# Changing an antibody against a DUF2171 protein

The target is a DUF2171 domain-containing protein from Nitrososphaeria: MYKDIDWNDVIKKEAKGNNESDLGEVQEVSNGIILTQRGIGNKEIFSLPQYKVENYDGKVLTFAVSEEEAINKFMKTFHAN

The starting antibody Fv, numbered sequentially along each chain: VH: EVQLVESGGGLVQPGGSLRLSCAASGFTDDFNYTHWVRQAPGKGLEWVASIFISIGFTSYADSVKGRFTISADTSKNTAYLQMNSLRAEDTAVYYCARRVFLVSSSGIISLGFAYWGQGTLVTVSS VL: DIQMTQSPSSLSASVGDRVTITCRASQSIYNNLAWYQQKPGKAPKLLIYSASTLASGVPSRFSGSRSGTDFTLTISSLQPEDFATYYCQQSFGRITFGQGTKVEIK

A model of the two together, with the target as the first chain:
């Protein structure tokens, strides 16, 4: 699903899952993994498989992932200091 | 002390199998993104496979896909490379390496492969 | 896959010389480039990450820079201990390395 996407363009763009769920902002595309980050105090970092990308419209990178699946399978929480 | 130690290398005939281990100790980061990189005698570095252990994501170089399987045992802090259907061109020193990330208020910074083991030699010869 | 074209394949230089090694990526990788030093019989050692940031404990004579898809490793004043092979590595896509540059001291 990601063969036609300009992967240079997605950095710092919004990431969303199913039903417009907020997965934060794209931070890195690397080796089949897309890292996104949300939150202000405690950072939630999602390590999303690149093959889960459904669509990119130039502003929003959309993943075929429910928020529950993202939190349960792909997320870690970090304290930024 | 942070350490990666490879083991399991040796001499094997073409078509044979070996399992390499990469035992990790002393790591405090929350990311466990482990890589195997090989180097044939007198040649450059070639990436082989990666595992992002927390999510079970794996990826492989085309040269090994279908023959090699990367896996991990989190209870032992060890990653493995199961190598099947070995060929002469698989002869190399196999390194394990670990990518390190920093998480900051401004984002995520990759430190590259900051930690490497000493390597284990695999020789595929009749 | 993203191709990393590294040059030169080898060079000889004298102690005190300024040495420059280049890598070109086949597409934009932003700053997802690292440089490694490898001495015979040893594992690679990280020198530079994020194109231009020195890794901990690396001497300040080493520096990295980026111009678009062109990346440069510079050793400002070559020392005898800098005899080694140097590799660039991108991590934007599936990991790929440059072919390496062997630096020999005259």
């Amino acid at each position: 699903m990601y063969k036609d996407i300009d992967w240079n363009d997605v950095i710092k763009k919004e990431a969303k899952g199913n039903n417009e769920s907020d997965l934060g902002e794209v931070q890195e595309v690397s080796n089949g993994i897309i890292l996104t980050q949300r939150g202000i105090g405690n950072k939630e970092i999602f390590s999303l498989p690149q093959y889960k990308v459904e669509n990119y419209d130039g502003k929003v990178l959309t993943f075929a992932v429910s928020e529950e699946e993202a939190i349960n399978k792909f997320m870690k929480t970090f304290h930024a200091n | 002390e942070v350490q990666l130690v490879e083991s399991g290398g040796g001499l094997v005939q073409p078509g044979g199998s070996l399992r390499l281990s990469c035992a990790a100790s002393g790591f405090t980061d929350d990311f466990n993104y482990t890589h195997w990189v090989r180097q044939a005698p007198g040649k450059g570095l070639e990436w082989v496979a990666s595992i992002f252990i927390s999510i079970g994501f794996t990826s492989y170089a085309d040269s090994v896909k279908g023959r090699f399987t990367i896996s991990a045992d989190t209870s032992k802090n060890t990653a493995y490379l199961q190598m099947n259907s070995l060929r002469a061109e698989d002869t190399a020193v196999y390194y394990c390496a670990r990518r390190v990330f920093l998480v900051s208020s401004s984002g995520i910074i990759s430190l590259g492969f900051a930690y490497w083991g000493q390597g284990t030699l695999v020789t595929v010869s009749s | 896959d993203i191709q990393m074209t590294q040059s030169p394949s080898s060079l000889s230089a004298s102690v005190g010389d300024r040495v420059t090694i280049t890598c070109r990526a086949s597409q934009s990788i932003y700053n997802n480039l690292a440089w490694y030093q490898q001495k015979p019989g040893k594992a690679p050692k990280l020198l530079i990450y994020s194109a231009s940031t020195l890794a901990s404990g690396v001497p300040s004579r080493f520096s990295g820079s980026r111009s678009g898809t062109d990346f440069t490793l510079t050793i400002s004043s070559l020392q005898p201990e800098d005899f080694a092979t140097y590799y660039c590595q991108q991590s934007f896509g599936r990991i790929t390395f440059g072919q390496g540059t062997k630096v020999e001291i005259k």

All structures and changes in binding described here are computed, not measured.

## Step 1: heavy S50K

Our template, the best design so far, is the starting antibody. It has no reliable placement on the target, so heavy Ser50 in CDR-H2 has no known partner. What does lysine here do to recognition?

Prediction: Recognition suffers. The placement stays uncertain, so contacts cannot say why.

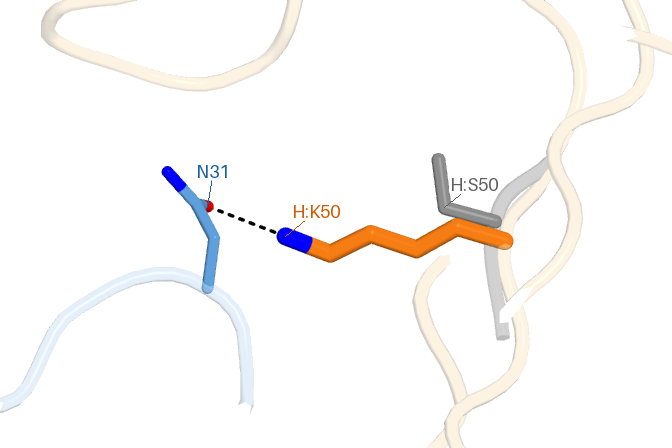
Heavy S50K near target Asn31, old binder overlaid on the new pose, with the old side chain gray, the new orange and target residues blue. These views use one predicted model apiece and draw its polar contacts as dashes; the discussion ignores those that don't recur across predictions.

## Step 2: heavy S59T, F101D, S104R and light F92W

These positions, in CDR-H2, H3 and L3, have no established contacts. Would two new charges and two larger side chains make binding worse or better?

Prediction: Worse. No dependable pose emerges, and no single change can be blamed.

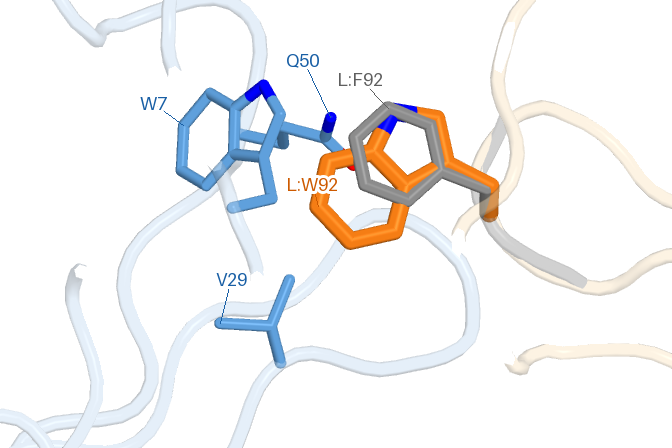
Light F92W near target Trp7, Val29 and Gln50, old binder overlaid on the new pose.

## Step 3: heavy I55R

Heavy Ile55 in CDR-H2 also lacks a known partner. Before we order arginine here, does it hurt binding?

Prediction: Yes, binding suffers. This position may prefer a hydrophobic side chain, but no trustworthy pose confirms that.

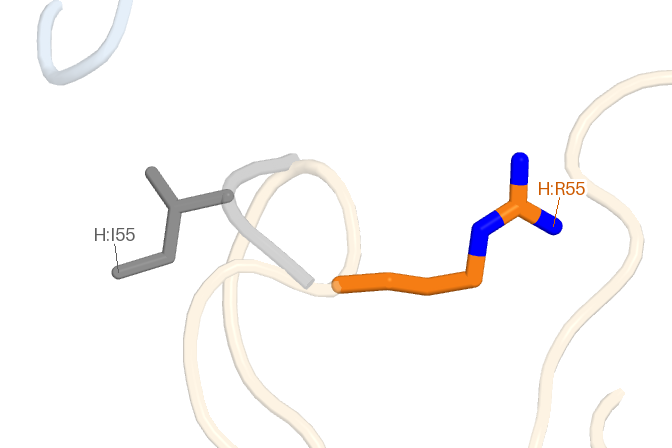
Heavy I55R, old binder overlaid on the new pose, with no target residue close enough to draw.

## Step 4: heavy D30V and Y33I

Neither CDR-H1 residue has defined contacts. Would making both aliphatic hurt the binder's grip?

Prediction: No, binding should hold about steady, with the placement still unresolved.

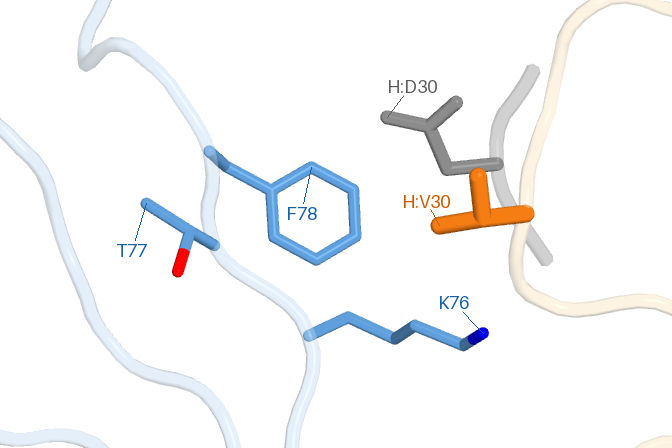
Heavy D30V near target Lys76, Thr77 and Phe78.

## Step 5: heavy S50E and light Y30L

Heavy Ser50 turns acidic and light Tyr30 in CDR-L1 loses its ring, neither having a known partner. Is this a stronger binder?

Prediction: No, a weaker one, still without a clear pose. Both charges have now fared badly at heavy 50, although the leucine could be responsible here.

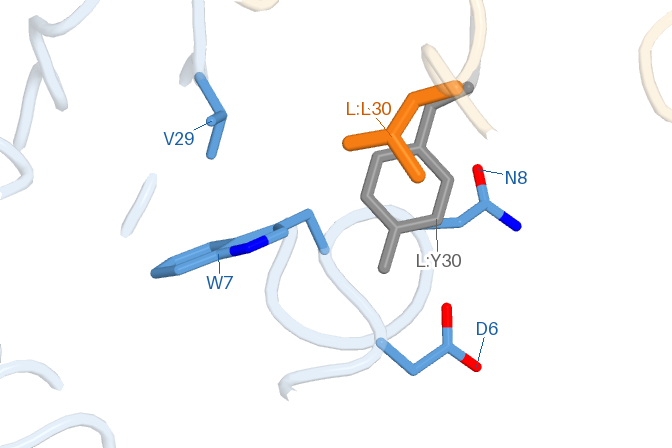
Light Y30L near target Asp6, Trp7, Asn8 and Val29, old binder overlaid on the new pose.

## Step 6: heavy Y33N, S105T, G107L and light S28Y

With no contacts to guide us, how does shrinking heavy Tyr33 while enlarging residues in CDR-H3 and L1 affect recognition?

Prediction: Recognition declines. The pose remains too doubtful to explain it.

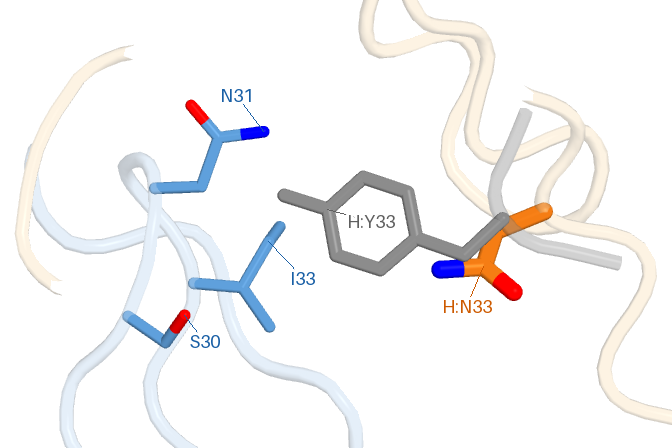
Heavy Y33N near target Ser30, Asn31 and Ile33.

## Step 7: heavy I55M and S105G

Methionine and glycine add flexibility at two positions with unknown partners. Would binding be worse or better?

Prediction: Worse. Looser loops may cost more to order, but there is no firm pose to check.

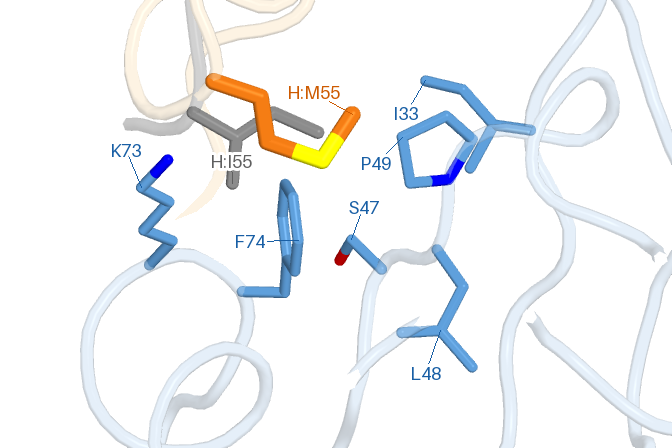
Heavy I55M near target Ile33, Ser47, Pro49 and Phe74.

## Step 8: heavy S110T

Heavy Ser110 in CDR-H3 has no assigned contact. Does adding a methyl group hurt?

Prediction: No, it is essentially neutral, and the placement stays unsettled. The starting antibody remains the template.

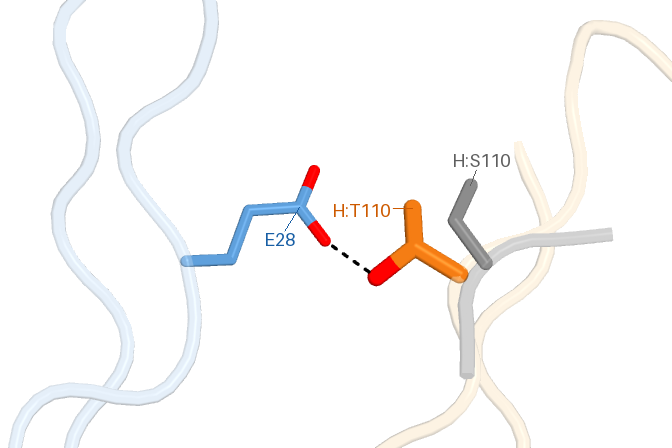
Heavy S110T near target Glu28.

## Step 9: heavy F52K and light G93R

Long, positive side chains replace a CDR-H2 ring and a CDR-L3 glycine, both without known partners. Would that hurt the grip?

Prediction: Yes, it would weaken binding. With no credible pose, the cause stays open.

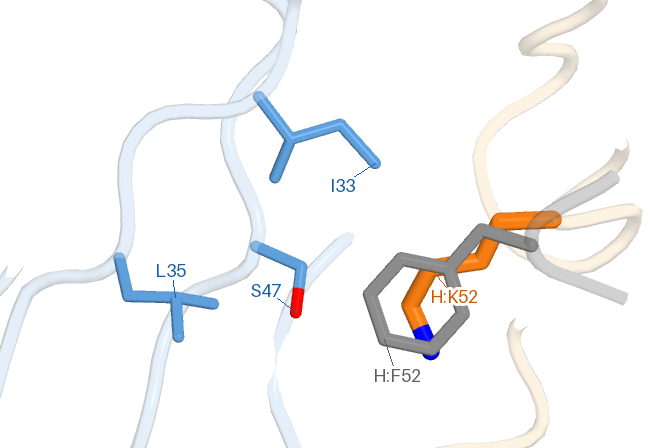
Heavy F52K near target Ile33, Leu35 and Ser47.

## Step 10: heavy Y33F and light I29V

Heavy Tyr33 loses its hydroxyl and light Ile29 in CDR-L1 shortens, again with no contacts to go on. Is this a stronger binder?

Prediction: Yes, stronger, and it becomes the template. A credible pose appears, with heavy Phe33 against target Asn31 and Ile33, while light Val29 makes no lasting contact. A ring without a hydroxyl may be easier to bury here, though neither change is tested alone.

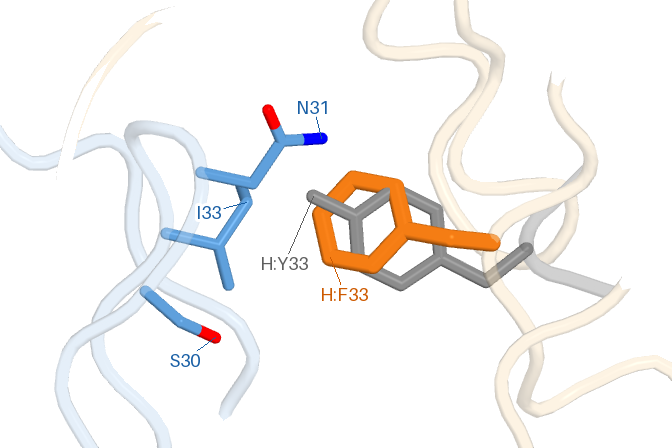
Heavy Y33F near target Ser30, Asn31 and Ile33.

## Step 11: heavy I108V

Heavy Ile108 in CDR-H3 rests against target Gln27, Leu35 and Ile45. What does valine do to recognition?

Prediction: Recognition suffers. Valine keeps Gln27 and Ile45, loses Leu35 and adds a backbone hydrogen bond to Gln27. That trade does not clearly explain the decline.

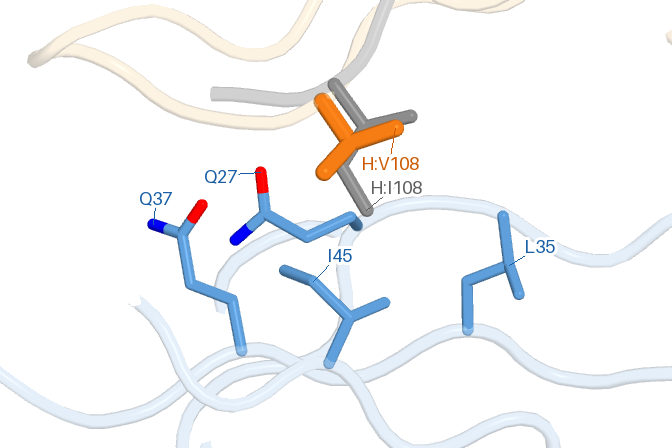
Heavy I108V near target Gln27, Leu35, Gln37 and Ile45.

## Step 12: heavy V103G, G107R and light S91G, F92Y

Heavy Val103 lies against target Ile45 and Phe78, and heavy Gly107 grazes target Gln27 and Gln37. Light Ser91 and Phe92 hydrogen-bond backbone to backbone with target Asn31, and that phenylalanine also meets target Trp7 and Val29. Would changing all four be worse or better?

Prediction: Far worse, and the pose becomes unreliable. Removing a hydrophobic contact while disturbing the CDR-L3 pairing may be too much, but the effects cannot be separated.

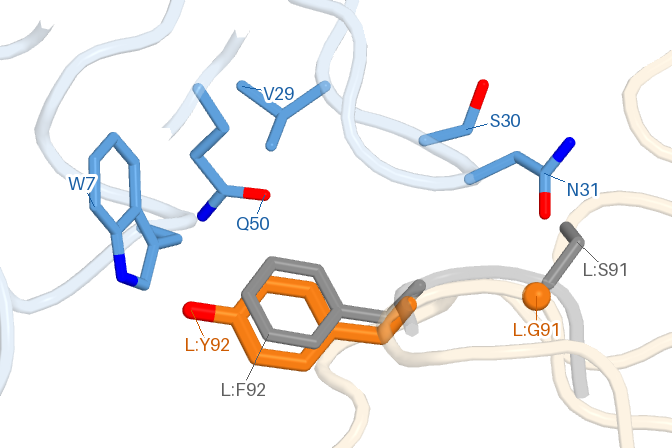
Light F92Y and S91G near target Trp7, Val29, Ser30 and Asn31, variant overlaid on the earlier pose.

## Step 13: heavy V103I and light N32T

Heavy Val103 touches target Ile45 and Phe78, while light Asn32 hydrogen-bonds to the backbone of target Val29. Do these modest changes hurt?

Prediction: Yes, binding suffers and the placement turns uncertain. Isoleucine may fit less well, or threonine may be too short to make the bond.

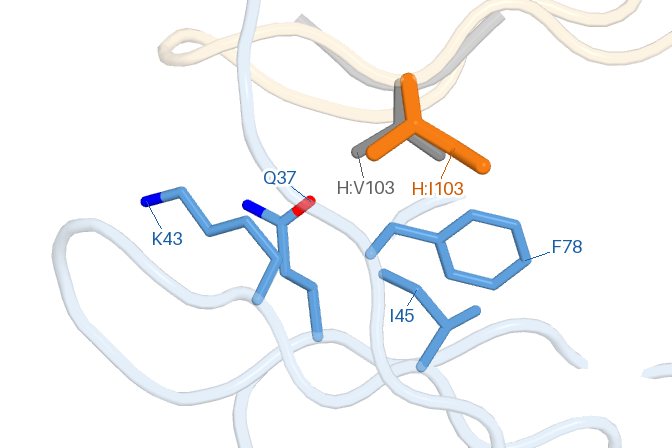
Heavy V103I near target Gln37, Lys43, Ile45 and Phe78.

## Step 14: heavy R99Q

Heavy Arg99 in CDR-H3 forms a salt bridge with target Glu28 and a hydrogen bond with target Ser30. Would glutamine hurt the grip?

Prediction: No, it would improve it greatly, giving a new template. The salt bridge goes, but the Ser30 bond stays. Heavy Phe31, Phe57 and Phe101 gain contacts with target Lys76, Pro49 and Ser30, respectively. The smaller, neutral residue probably lets the loops settle closer, and burying arginine's charge may have cost more than the bridge repaid.

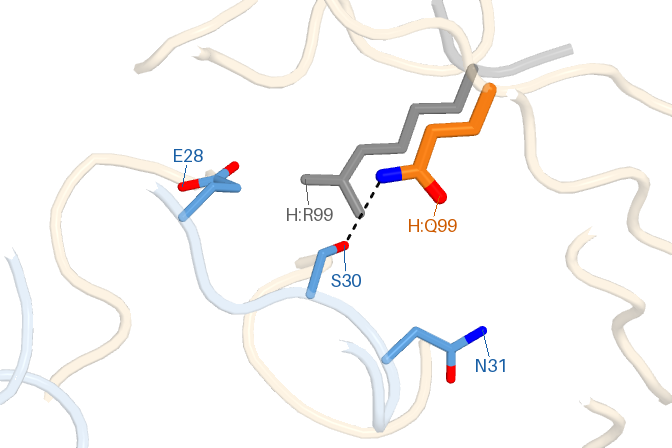
Heavy R99Q near target Glu28, Ser30 and Asn31.

## Step 15: heavy I108V

In this template, heavy Ile108 still touches target Gln27, Leu35 and Ile45. Is the valine variant stronger?

Prediction: No, it binds about as well. Valine again loses only Leu35, now without a plain penalty, so the worth of that contact seems to depend on the surrounding residues.

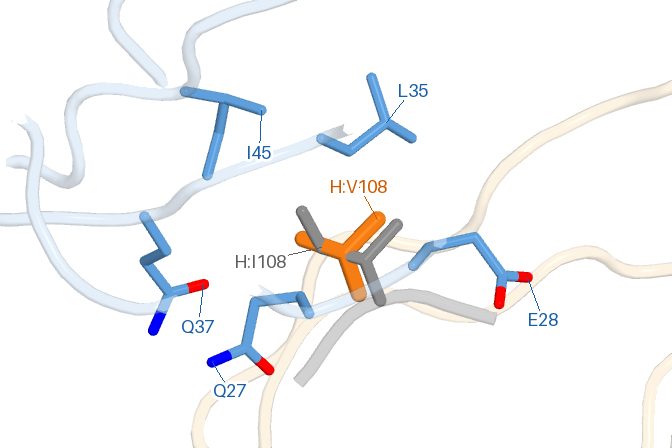
Heavy I108V near target Gln27, Glu28, Leu35 and Ile45.

## Step 16: heavy D30E, F31L, I108V and light S28D

Heavy Asp30 forms a salt bridge with target Lys76, and heavy Phe31 covers target Leu35, Ile45, Lys76 and Phe78. Heavy Ile108 sits as before, and light Ser28 hydrogen-bonds to target Asn8. How does recognition respond?

Prediction: It looks essentially the same, and the template stays. Heavy Glu30 only brushes Lys76 and Phe78, heavy Leu31 keeps Ile45 and Phe78, and light Asp28 touches Asn8 without bonding. Heavy Val108 loses Leu35, and heavy Ile55 leaves target Ser47. New backbone hydrogen bonds, from heavy Val108 to target Gln27 and heavy Ser105 to target Lys43, may compensate.

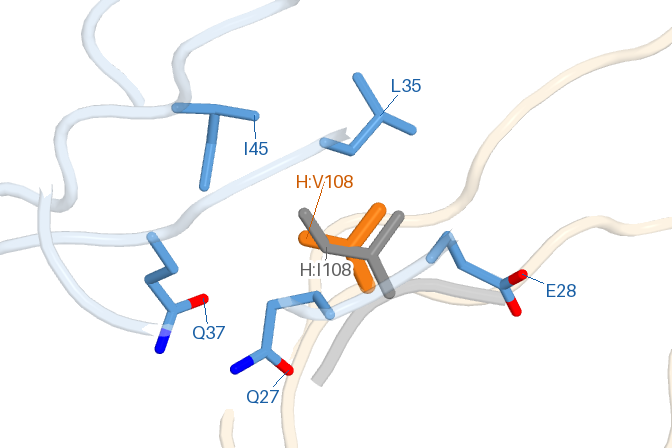
Heavy I108V near target Gln27, Leu35, Gln37 and Ile45.

## Step 17: heavy N32G, T34M, I108V and light Y30S

Heavy Asn32 and Thr34 in CDR-H1 make no lasting target contact. Heavy Ile108 meets target Gln27, Leu35 and Ile45, and light Tyr30 leans on target Ile11. Would this set be worse or better?

Prediction: Better, and it becomes the template. Light Ser30 trades Ile11 for a backbone hydrogen bond to target Asn8, and heavy Val108 keeps only Gln27. Heavy Gly32 and Met34 stay off the target but may reshape their loop. Valine alone was neutral in this template, so the gain probably needs at least one of the other changes.

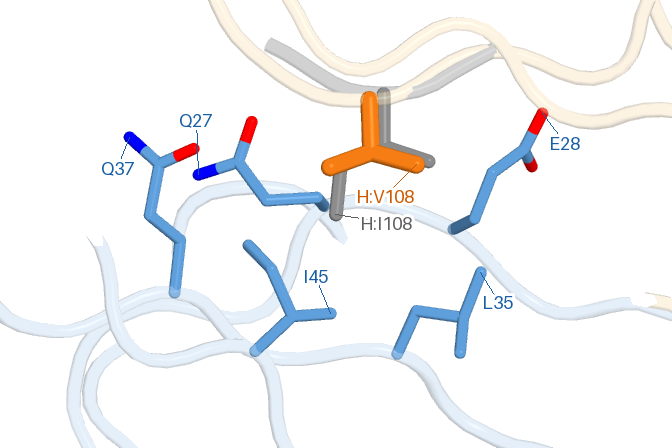
Heavy I108V near target Gln27, Glu28, Leu35 and Ile45.

## What this target wants

The best design carries heavy N32G, Y33F, T34M, R99Q and I108V with light I29V and Y30S. It has a well-defined modelled interface and is predicted to bind far better than the start.

Its sequence: VH: EVQLVESGGGLVQPGGSLRLSCAASGFTDDFGFMHWVRQAPGKGLEWVASIFISIGFTSYADSVKGRFTISADTSKNTAYLQMNSLRAEDTAVYYCARQVFLVSSSGVISLGFAYWGQGTLVTVSS VL: DIQMTQSPSSLSASVGDRVTITCRASQSVSNNLAWYQQKPGKAPKLLIYSASTLASGVPSRFSGSRSGTDFTLTISSLQPEDFATYYCQQSFGRITFGQGTKVEIK

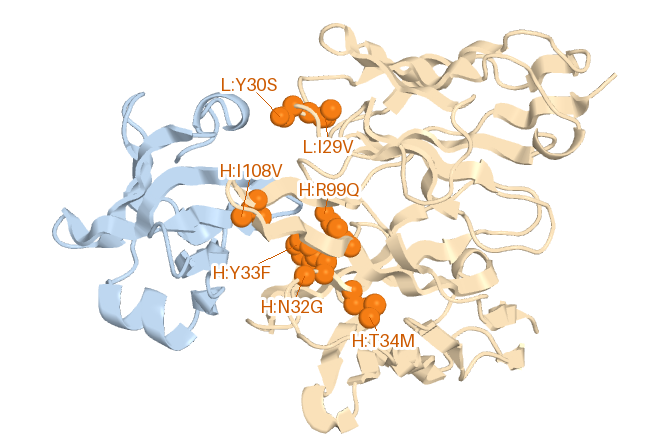
The final complex, target pale blue and binder pale orange, with side chains that differ from the start as orange spheres.

The predictions favor hydrophobic cover for the target's strands. Phenylalanines at heavy 33, 52 and 57 surround target Ile33, heavy Ile55 meets target Pro49 and Phe74, and heavy Phe31, Phe101 and Val103 share the patch of target Leu35, Ile45 and Phe78.

Around target Ser30 and Asn31, they favor neutral hydrogen bonding: glutamine at heavy 99, the clearest single gain, serines at heavy 50 and 59, and the backbone of light 91 to 93. Light Phe92 covers target Trp7 and Val29, and light Asn32 bonds to target Glu28 and Val29. At the edges, serines at light 28 and 30 bond to target Asn8, and heavy Asp30 pairs with target Lys76.

They disfavor arginine at heavy 99 and, judging from the starting antibody, lysine at heavy 50 and arginine at heavy 55. Changes to heavy Val103, light Asn32 and the CDR-L3 pairing also look risky, though those were tried only in combinations.